# Shaping a minibinder against enterobactin synthase component D

The target is enterobactin synthase component D from Myxococcia, possibly a single domain of it: METLLEGLLPPSVQIAGAPISDHVAALLPEERPFVEKAVAKRQREFATGRVLARGLLARLGHPDFPLLRAEDRLPVWPEGIVGSISHASHACLAAVAESRVAGGIGVDLEPDEPVDADIERVVCRDGEHAWVAAEGESERGRRRRIVFSVKEAVYKAFYPRTRTFWSFQDVRVEIDLGAERWRAFLPESAGVAEADGRVALRDGWIVSAIALPPFPPRLG

The starting binder has 90 residues in four helices: MDEEKIIKKFLKFFEQMDDFQIFRMIFNLAEEILDGGLSSKERKILAKIFLEFIEEFEQYVDDPEYVQKFKKLSKDVLKAFEELEDEDEK

Co-folded model of the target and the binder:
């Protein structure tokens, strides 16, 4: 778990990974209301993510920072911090950085399990359909999930800045699994035409990650 | 494949998602149902999926702005679904 993000983000980004476990008692009082009505599975996922991310924040000078949840379900990071948390059924990843070294961070964790063709029509668009169809049936299911994962990472990295909803159809991705790289082609609201990121298949997981360049200071 | 099998496949996919992904997928489904280029059959299936899940997630939304957003989406999706059902009966 701890090595799933290794090499996928710049060295300046703090990364962590762990199995999901019962960390509910470790939640801060300000964090508990967000999950107290959720089923036990969601409570464990939330608590593990908060514990991991708070550990990274402590190393960046923010010990015991309560990580609240915004109405859009994203963590509320300290000022000057960007980050991302992702979990699947039994694993959790977190990544954080100072905003001077990254303009946004997106991570996504998926089980390396096939996704059905019926879901492809929501997630994929032209070009991506061809990339999926270039393989046999079992590999097609994996490629659908990879496209989903990459698009989730893209959205997580950009949304805190843009505050703009993007559908899966608003983003197009080109993926090179052998190189562990992808390029996203973005809607105008992104402020840039493209962004580059990483993807890896590791230990039964699909891991997608991106760190945006820091915003340049305004000089006048 | 029949509608029930498609719905079950989406439900299995949702079970594997985290809260953020589920929340985002709900908004994606609503957009495709209301304003996408999908066929009437596909829109009807997505509307059933949407309506089945929206109640579960609505109970965890305590932000007034998001409560209103969910109510509007559910109303619009339900209306679109009923219109698609009426077309099938003709």
């Amino acid at each position: 778990m701890e090595t799933l993000l290794e090499g996928l983000l710049p060295p300046s980004v703090q990364i962590a990974g762990a199995p999901i476990s019962d960390h509910v008692a470790a939640l801060l009082p300000e964090e508990r209301p967000f999950v107290e009505k959720a089923v036990a599975k969601r409570q464990r996922e939330f608590a593990t993510g908060r514990v991991l991310a708070r550990g990274l924040l402590a190393r960046l000078g923010h010990p015991d920072f309560p990580l609240l949840r915004a109405e859009d379900r994203l963590p509320v990071w300290p000022e000057g911090i960007v980050g991302s948390i992702s979990h699947a059924s039994h694993a959790c990843l977190a990544a954080v950085a100072e905003s001077r070294v990254a303009g946004g961070i997106g991570v996504d964790l998926e089980p390396d399990e096939p996704v059905d063709a019926d879901i492809e029509r929501v997630v994929c668009r032209d070009g991506e359909h061809a990339w999926v169809a270039a393989e046999g049936e079992s590999e097609r299911g994996r490629r659908r999930r990879i496209v989903f994962s990459v698009k989730e990472a893209v959205y997580k990295a950009f949304y805190p800045r843009t505050r703009t909803f993007w559908s899966f159809q608003d983003v197009r991705v080109e993926i090179d699994l052998g190189a562990e790289r992808w390029r996203a082609f973005l809607p105008e609201s992104a402020g840039v035409a493209e962004a580059d990121g990483r993807v890896a298949l590791r230990d039964g997981w699909i891991v997608s990650a991106i760190a945006l360049p820091p915003f340049p200071p305004r000089l006048g | 494949m029949d509608e029930e099998k498609i719905i079950k496949k989406f439900l299995k996919f949702f079970e594997q998602m985290d809260d953020f992904q589920i929340f985002r997928m709900i908004f994606n489904l609503a957009e495709e149902i209301l304003d996408g280029g999908l066929s009437s059959k596909e829109r009807k299936i997505l509307a059933k999926i949407f309506l089945e899940f929206i109640e579960e997630f609505e109970q965890y939304v305590d932000d007034p702005e998001y409560v209103q957003k969910f109510k509007k989406l559910s109303k619009d999706v339900l209306k679109a679904f009923e219109e698609l059902e009426d077309e099938d009966e003709k």

The site centres on the target's Phe148, Glu152, Tyr155, Lys156 and Phe168. To one side lie the acidic Asp116 and Asp118, and to the other the basic Arg42, Arg69 and Arg73. All structures and outcomes here are computed, so real binding may differ. Each mutant is made from the baseline, the best design so far, and compared with it.

## Helix 2 and the centre of the site

What does D18E/F23I do, given that binder Asp18 touches target His87 and pairs with Lys156, while binder Phe23 rests on Arg73? Predicted affinity holds about level, and the baseline stays. Glu18 preserves the salt bridge and Ile23 the packing, so these similar side chains seem to do the same jobs.

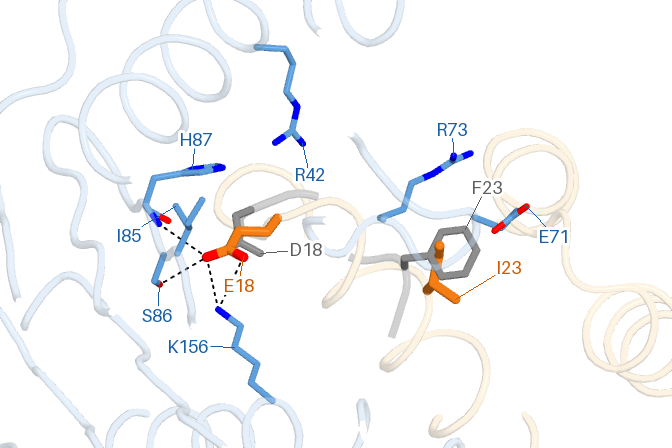
D18E/F23I near target Arg73, His87 and Lys156, with old side chains gray, new ones orange and target residues blue. Each close-up shows one of several predicted models, with close polar atoms joined by dashes; the text follows the consensus of the predictions, so the two can differ.

Binder Arg24 forms a salt bridge with target Glu152, lies against Tyr155 and Phe168, and hydrogen-bonds to the Trp166 backbone. How does R24H fare? Predicted affinity rises, and this mutant becomes the baseline. His24 trades the salt bridge for a hydrogen bond to Glu152, keeps the other contacts and adds target Phe165. A compact polar ring probably suits these aromatic surroundings better than a long, flexible cation.

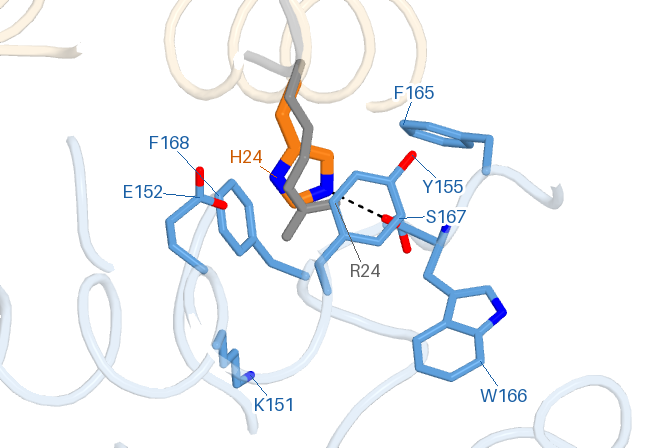
R24H among target Glu152, Tyr155, Phe165, Trp166 and Phe168.

Binder Phe20 nestles against target Leu74, Tyr155, Lys156 and Tyr159, while binder Tyr66 covers Glu71 to Arg73 and bonds to the Glu71 backbone. What follows from F20M/Y66M? Computed binding goes down, so neither replacement is kept. Met20 has the same neighbours, but Met66 retains only Arg73. Losing either flat ring, or the tyrosine's hydrogen bond, could be responsible.

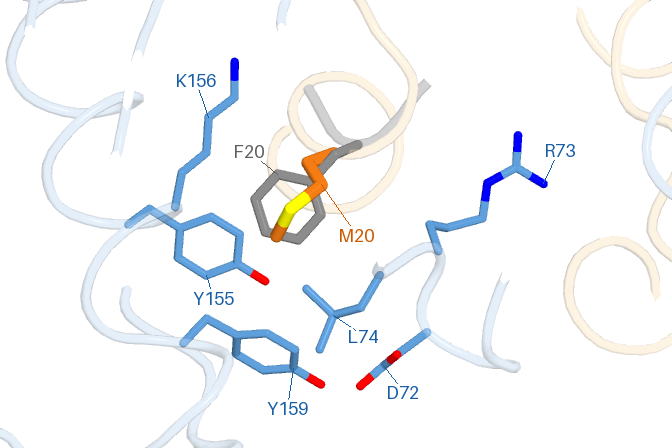
F20M beside target Leu74, Tyr155, Lys156 and Tyr159.

What about Q21H/Y60Q/E65R? Binder Gln21 hydrogen-bonds to target Asp108 and Glu110, binder Tyr60 touches Val39, and binder Glu65 sits near the like charge of Glu71. The mutant is expected to be a much weaker binder and is dropped. Arg65 gains a salt bridge to Glu71, but His21 loses Glu110 and Gln60 leaves Val39. Glutamine's amide may bridge the acids at position 21 in a way histidine cannot, though that replacement is not tested alone.

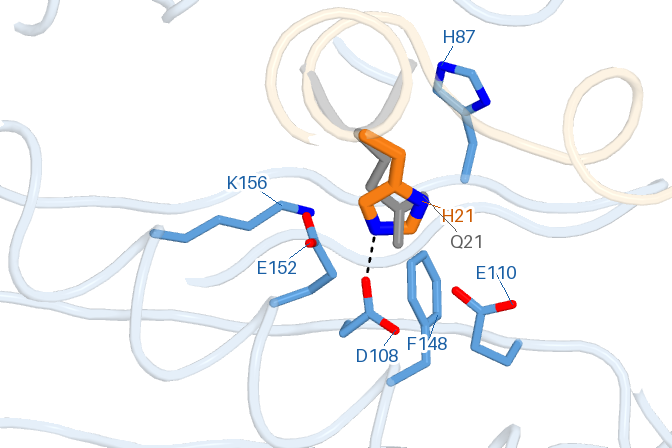
Q21H near target Asp108, Glu110, Phe148 and Glu152.

## Helix 1 and its neighbours

Binder Lys9 makes a salt bridge with target Asp116, so what is the effect of K9N? Computed binding hardly moves, and the baseline stands. Asn9 hydrogen-bonds to the same aspartate, suggesting that a positive charge is dispensable here.

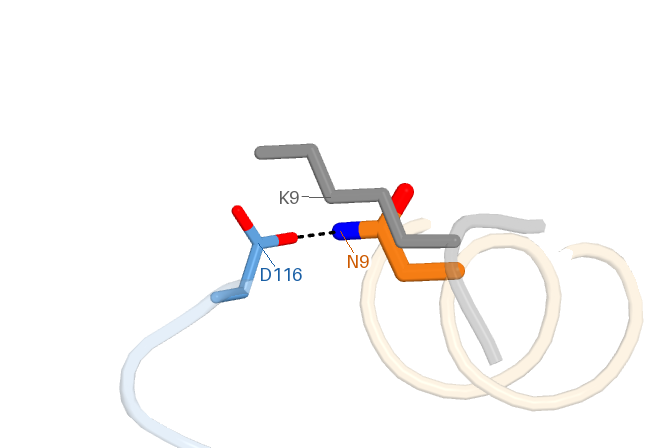
K9N next to target Asp116.

Binder Ile6 leans on target Asp118, binder Gln16 hydrogen-bonds to Glu113 and Arg145, and binder Tyr66 lies along Glu71 to Arg73. Where does I6N/Q16L/Y66K lead? Predicted affinity falls sharply, and the mutant is set aside. Asn6 and Lys66 only graze the target, while Leu16, unable to hydrogen-bond through its side chain, shifts to target Ser89 and Pro111. These losses may add up.

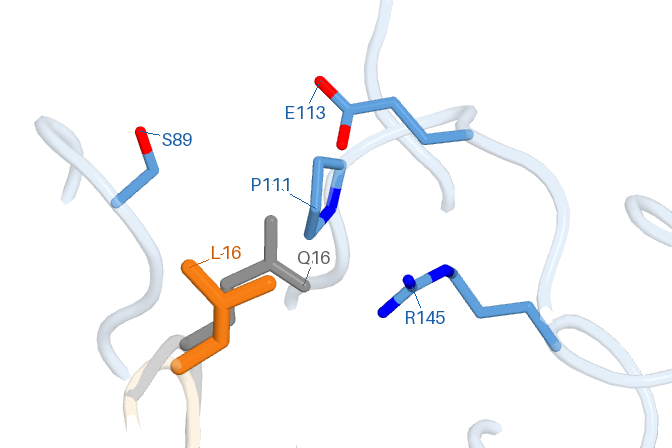
Q16L with target Ser89, Pro111, Glu113 and Arg145.

How does the interface respond to F20K/L38I, when binder Phe20 sits by target Leu74 and Tyr155 and binder Leu38 touches Arg121? The pair is predicted to weaken binding greatly and is discarded. No reliable bound arrangement emerges, so new contacts cannot be read. A charge in a largely hydrophobic spot beside target Lys156 is a plausible cause, but Ile38 may contribute.

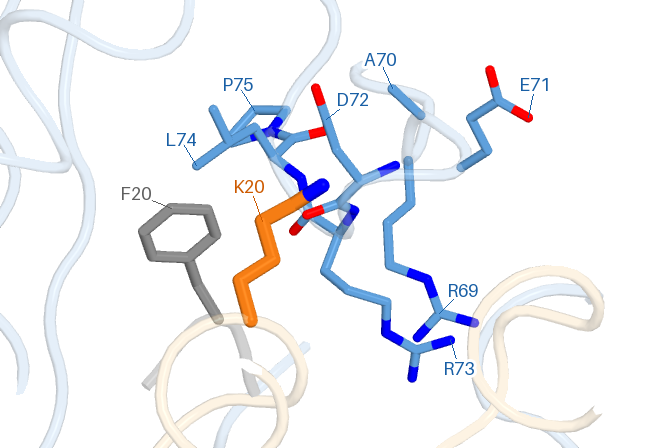
F20K overlaid on the baseline's pose, near target Arg69 through Pro75.

What happens with Q16E/E42Q/Y60F? Binder Gln16 bonds to target Glu113 and Arg145, binder Glu42 pairs with Arg121, and binder Tyr60 meets Val39. Predicted affinity is essentially unchanged, as is the baseline. Glu16 turns to target Ser89 and Pro111, bonding to the serine's backbone, while Gln42 and Phe60 make only glancing contact. The original contacts apparently are not essential.

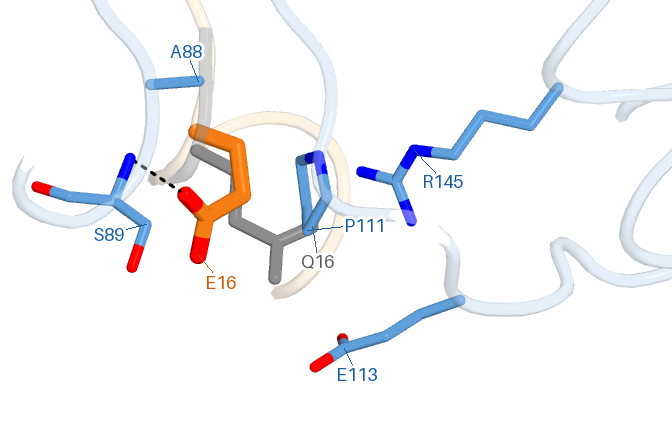
Q16E with target Ser89, Pro111, Glu113 and Arg145.

## Around target Arg121 and Phe168

Binder Lys9 and Glu42 form salt bridges with target Asp116 and Arg121, respectively. What comes of K9A/E42Y? This mutant is expected to be a stronger binder, and both replacements enter the baseline. Ala9 still touches Asp116, while Tyr42 lies against target Asp118 and Arg121 and bonds to the Asp118 backbone. Ring packing and that bond may be worth more than the ion pairs, although the two replacements are not separated.

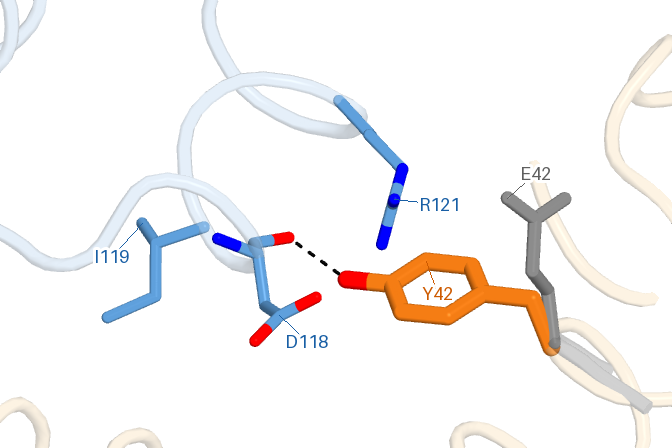
E42Y beside target Asp118, Ile119 and Arg121.

Binder Asn28 contacts target Phe165, Ser167 and Phe168, bonding to the backbone of the last. Does N28S change much? Computed binding stays about where it was, and Asn28 remains. Ser28 gives up the bond and Phe165 but still meets Ser167 and Phe168, which seems to suffice.

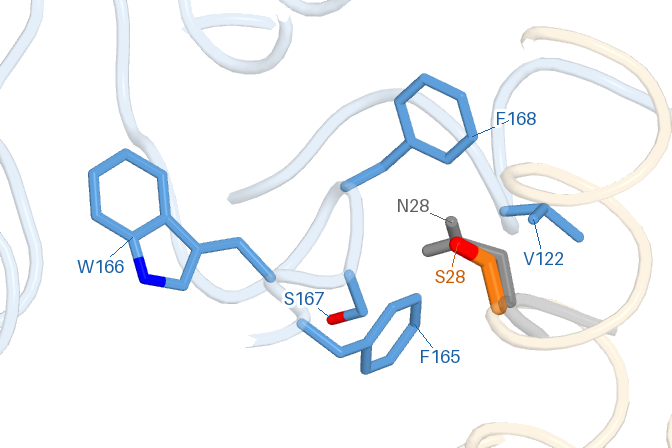
N28S near target Phe165, Ser167 and Phe168.

With binder Tyr42 set against target Asp118 and Arg121, what does Y42K do? Predicted affinity falls, so the tyrosine stays. Lys42 finds no lasting contact, and binder Leu46 leaves target Val122. The lysine probably suffers both from lacking the ring and from repulsion by Arg121.

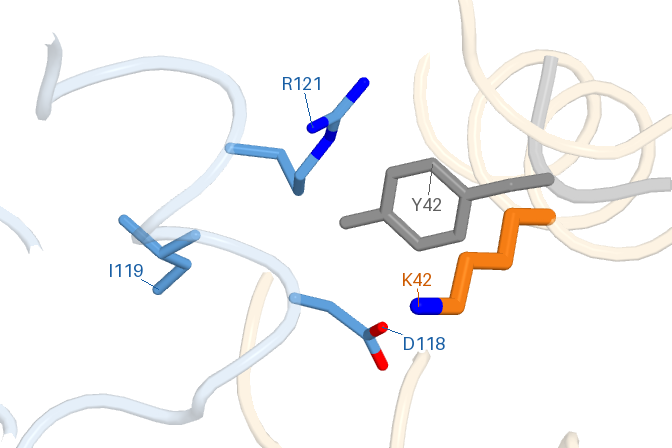
Y42K near target Asp118, Ile119 and Arg121.

## The basic flank

Binder Asp19 pairs with target Arg69 and Arg73, whereas binder Asp62 and Lys69 have no stable partners. How does D19P/D62G/K69P compare? Computed binding goes up, and all three are carried forward. Pro19 packs against target Arg42, Pro69 meets Arg73, and Gly62 brushes Lys37 and Ala38. Binder Tyr60 also gains a backbone hydrogen bond with target Val39. Local backbone adjustments may let this flank settle closer, but no one replacement can take the credit.

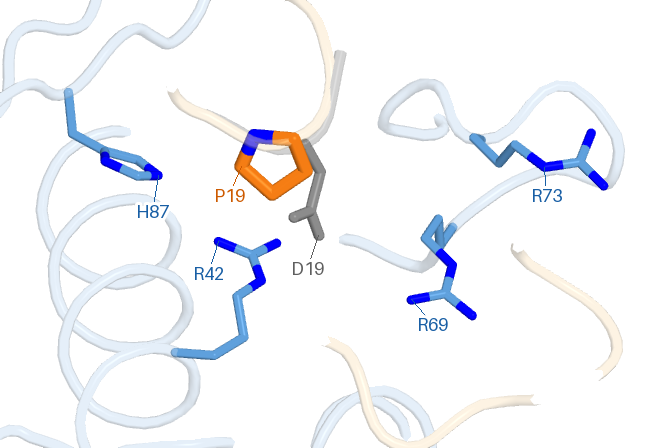
D19P among target Arg42, Arg69, Arg73 and His87.

Does V61T matter, given that binder Val61 only skims target Phe34, Ala38 and Arg42? Predicted affinity is much the same, and the valine is retained. The similarly sized Thr61 skims target Lys37 and Ala38, so its hydroxyl appears to find little to do.

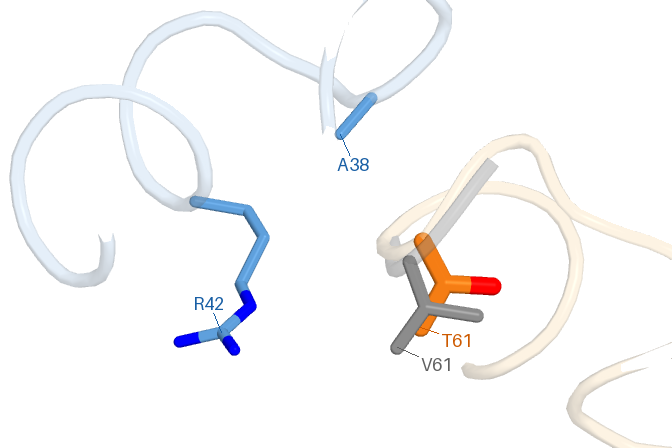
V61T near target Ala38 and Arg42.

Binder Asp18 bonds to the target's His87 backbone and pairs with Lys156, binder Val61 lies near Ala38, and binder Pro69 touches Arg73. What is the result of D18I/V61I/P69L? Computed binding goes down steeply, and the baseline is unchanged. The model cannot place this mutant with confidence. Isoleucine cannot make Asp18's polar contacts, which is one possible explanation, but the other replacements may share the cost.

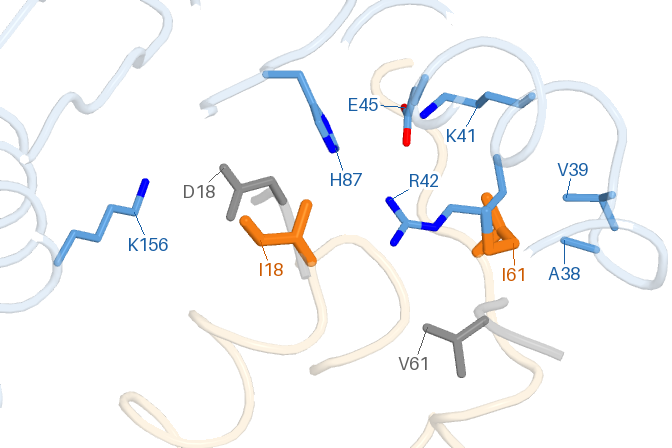
D18I/V61I near target Ala38, Arg42, His87 and Lys156.

## Around the rim

What does M1L/A9F/E65A bring? Binder Met1 grazes target Arg121, binder Ala9 touches Asp116, and binder Glu65 bonds through its backbone to Arg73. The set is predicted to weaken binding and is not adopted. Leu1 loses contact, Ala65 keeps the bond, and Phe9 adds target Val115 and Ile119, while binder Phe10 leaves Val122. The bulky ring may nudge helix 1, though the contacts give no clear explanation.

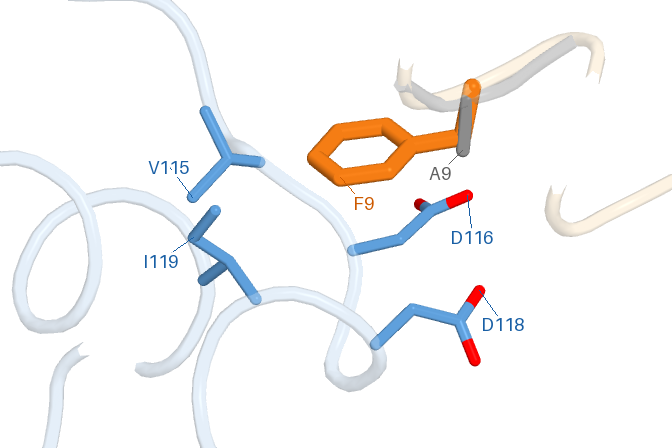
A9F against target Val115, Asp116 and Ile119.

Binder Asn28 bonds to the target's Phe168 backbone, binder Tyr60 contacts Val39, Arg42 and Glu45, and binder Glu65 holds Arg73 through its backbone. How about N28Y/Y60E/E65L? Predicted affinity falls, leaving the baseline in place. Tyr28 reaches target Val122 and Gln169, and Glu60 forms a salt bridge with Arg42. However, the bonds to Phe168 and Glu45 disappear and Leu65 detaches, which may outweigh the gains.

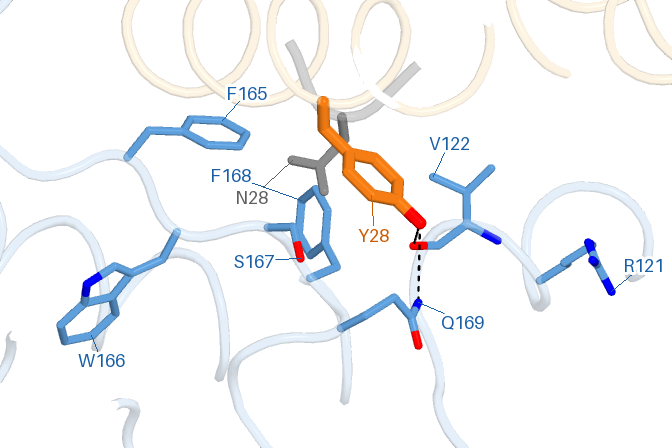
N28Y with target Val122, Phe165, Phe168 and Gln169.

What happens with D18S/Y42E, where binder Asp18 engages target His87 and Lys156, and binder Tyr42 engages Asp118 and Arg121? The mutant is expected to be a weaker binder and is not kept. Ser18 merely touches His87, and Glu42 regains the Arg121 salt bridge but loses the Asp118 backbone bond. Both positions likely give up useful polar contacts.

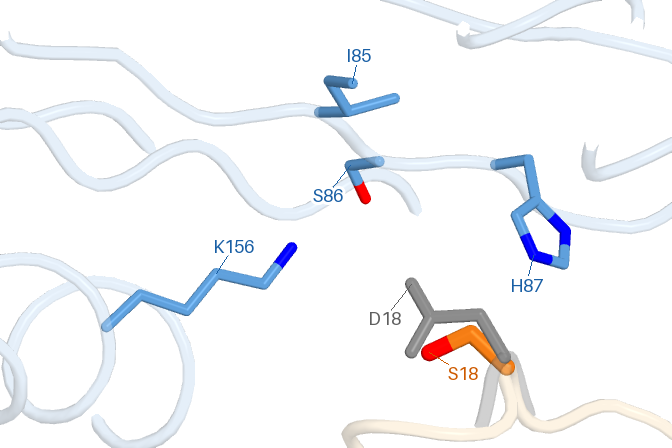
D18S near target Ser86, His87 and Lys156.

## What the target wants

The best design carries K9A/D19P/R24H/E42Y/D62G/K69P, and its predicted affinity is far above that of the start: MDEEKIIKAFLKFFEQMDPFQIFHMIFNLAEEILDGGLSSKYRKILAKIFLEFIEEFEQYVGDPEYVQPFKKLSKDVLKAFEELEDEDEK

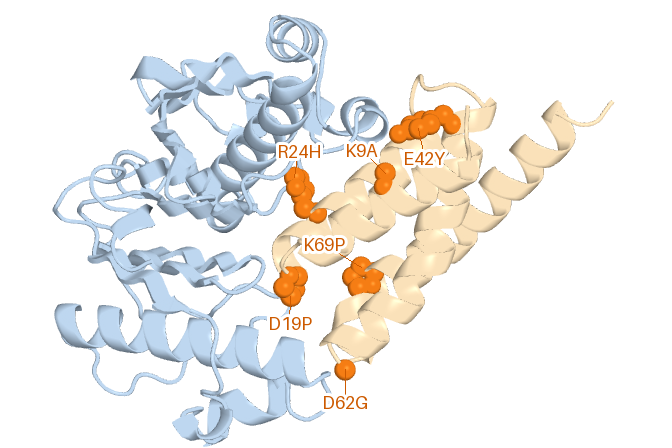
The final complex, with the target pale blue, the binder pale orange and side chains that differ from the start as orange spheres.

The predictions favor a centre of rings and well-placed polar groups. Binder His24, the only gain traced to a single replacement, links target Glu152 to the surrounding aromatics. Binder Phe20 covers Leu74 and Tyr155, binder Gln21 bridges Asp108 and Glu110, and an acid at binder position 18 meets Lys156. Binder Phe10 and Phe13, never varied, cover the hydrophobic patch around target Ile119.

At the edges, the model favors tyrosine at binder position 42, against target Arg121, and retaining Tyr66 by Arg73. It also favors Pro19, Gly62 and Pro69 as a set. Binder positions 9 and 28 accept small or modest polar side chains, and position 61 accepts valine or threonine.

The predictions argue against lysine at binder position 42. Less certainly, because other replacements came with them, they argue against lysine at 20, removing the acid at 18, and large rings at 9 or 28. An added salt bridge or a wider contact is not, by itself, a sign of stronger predicted binding.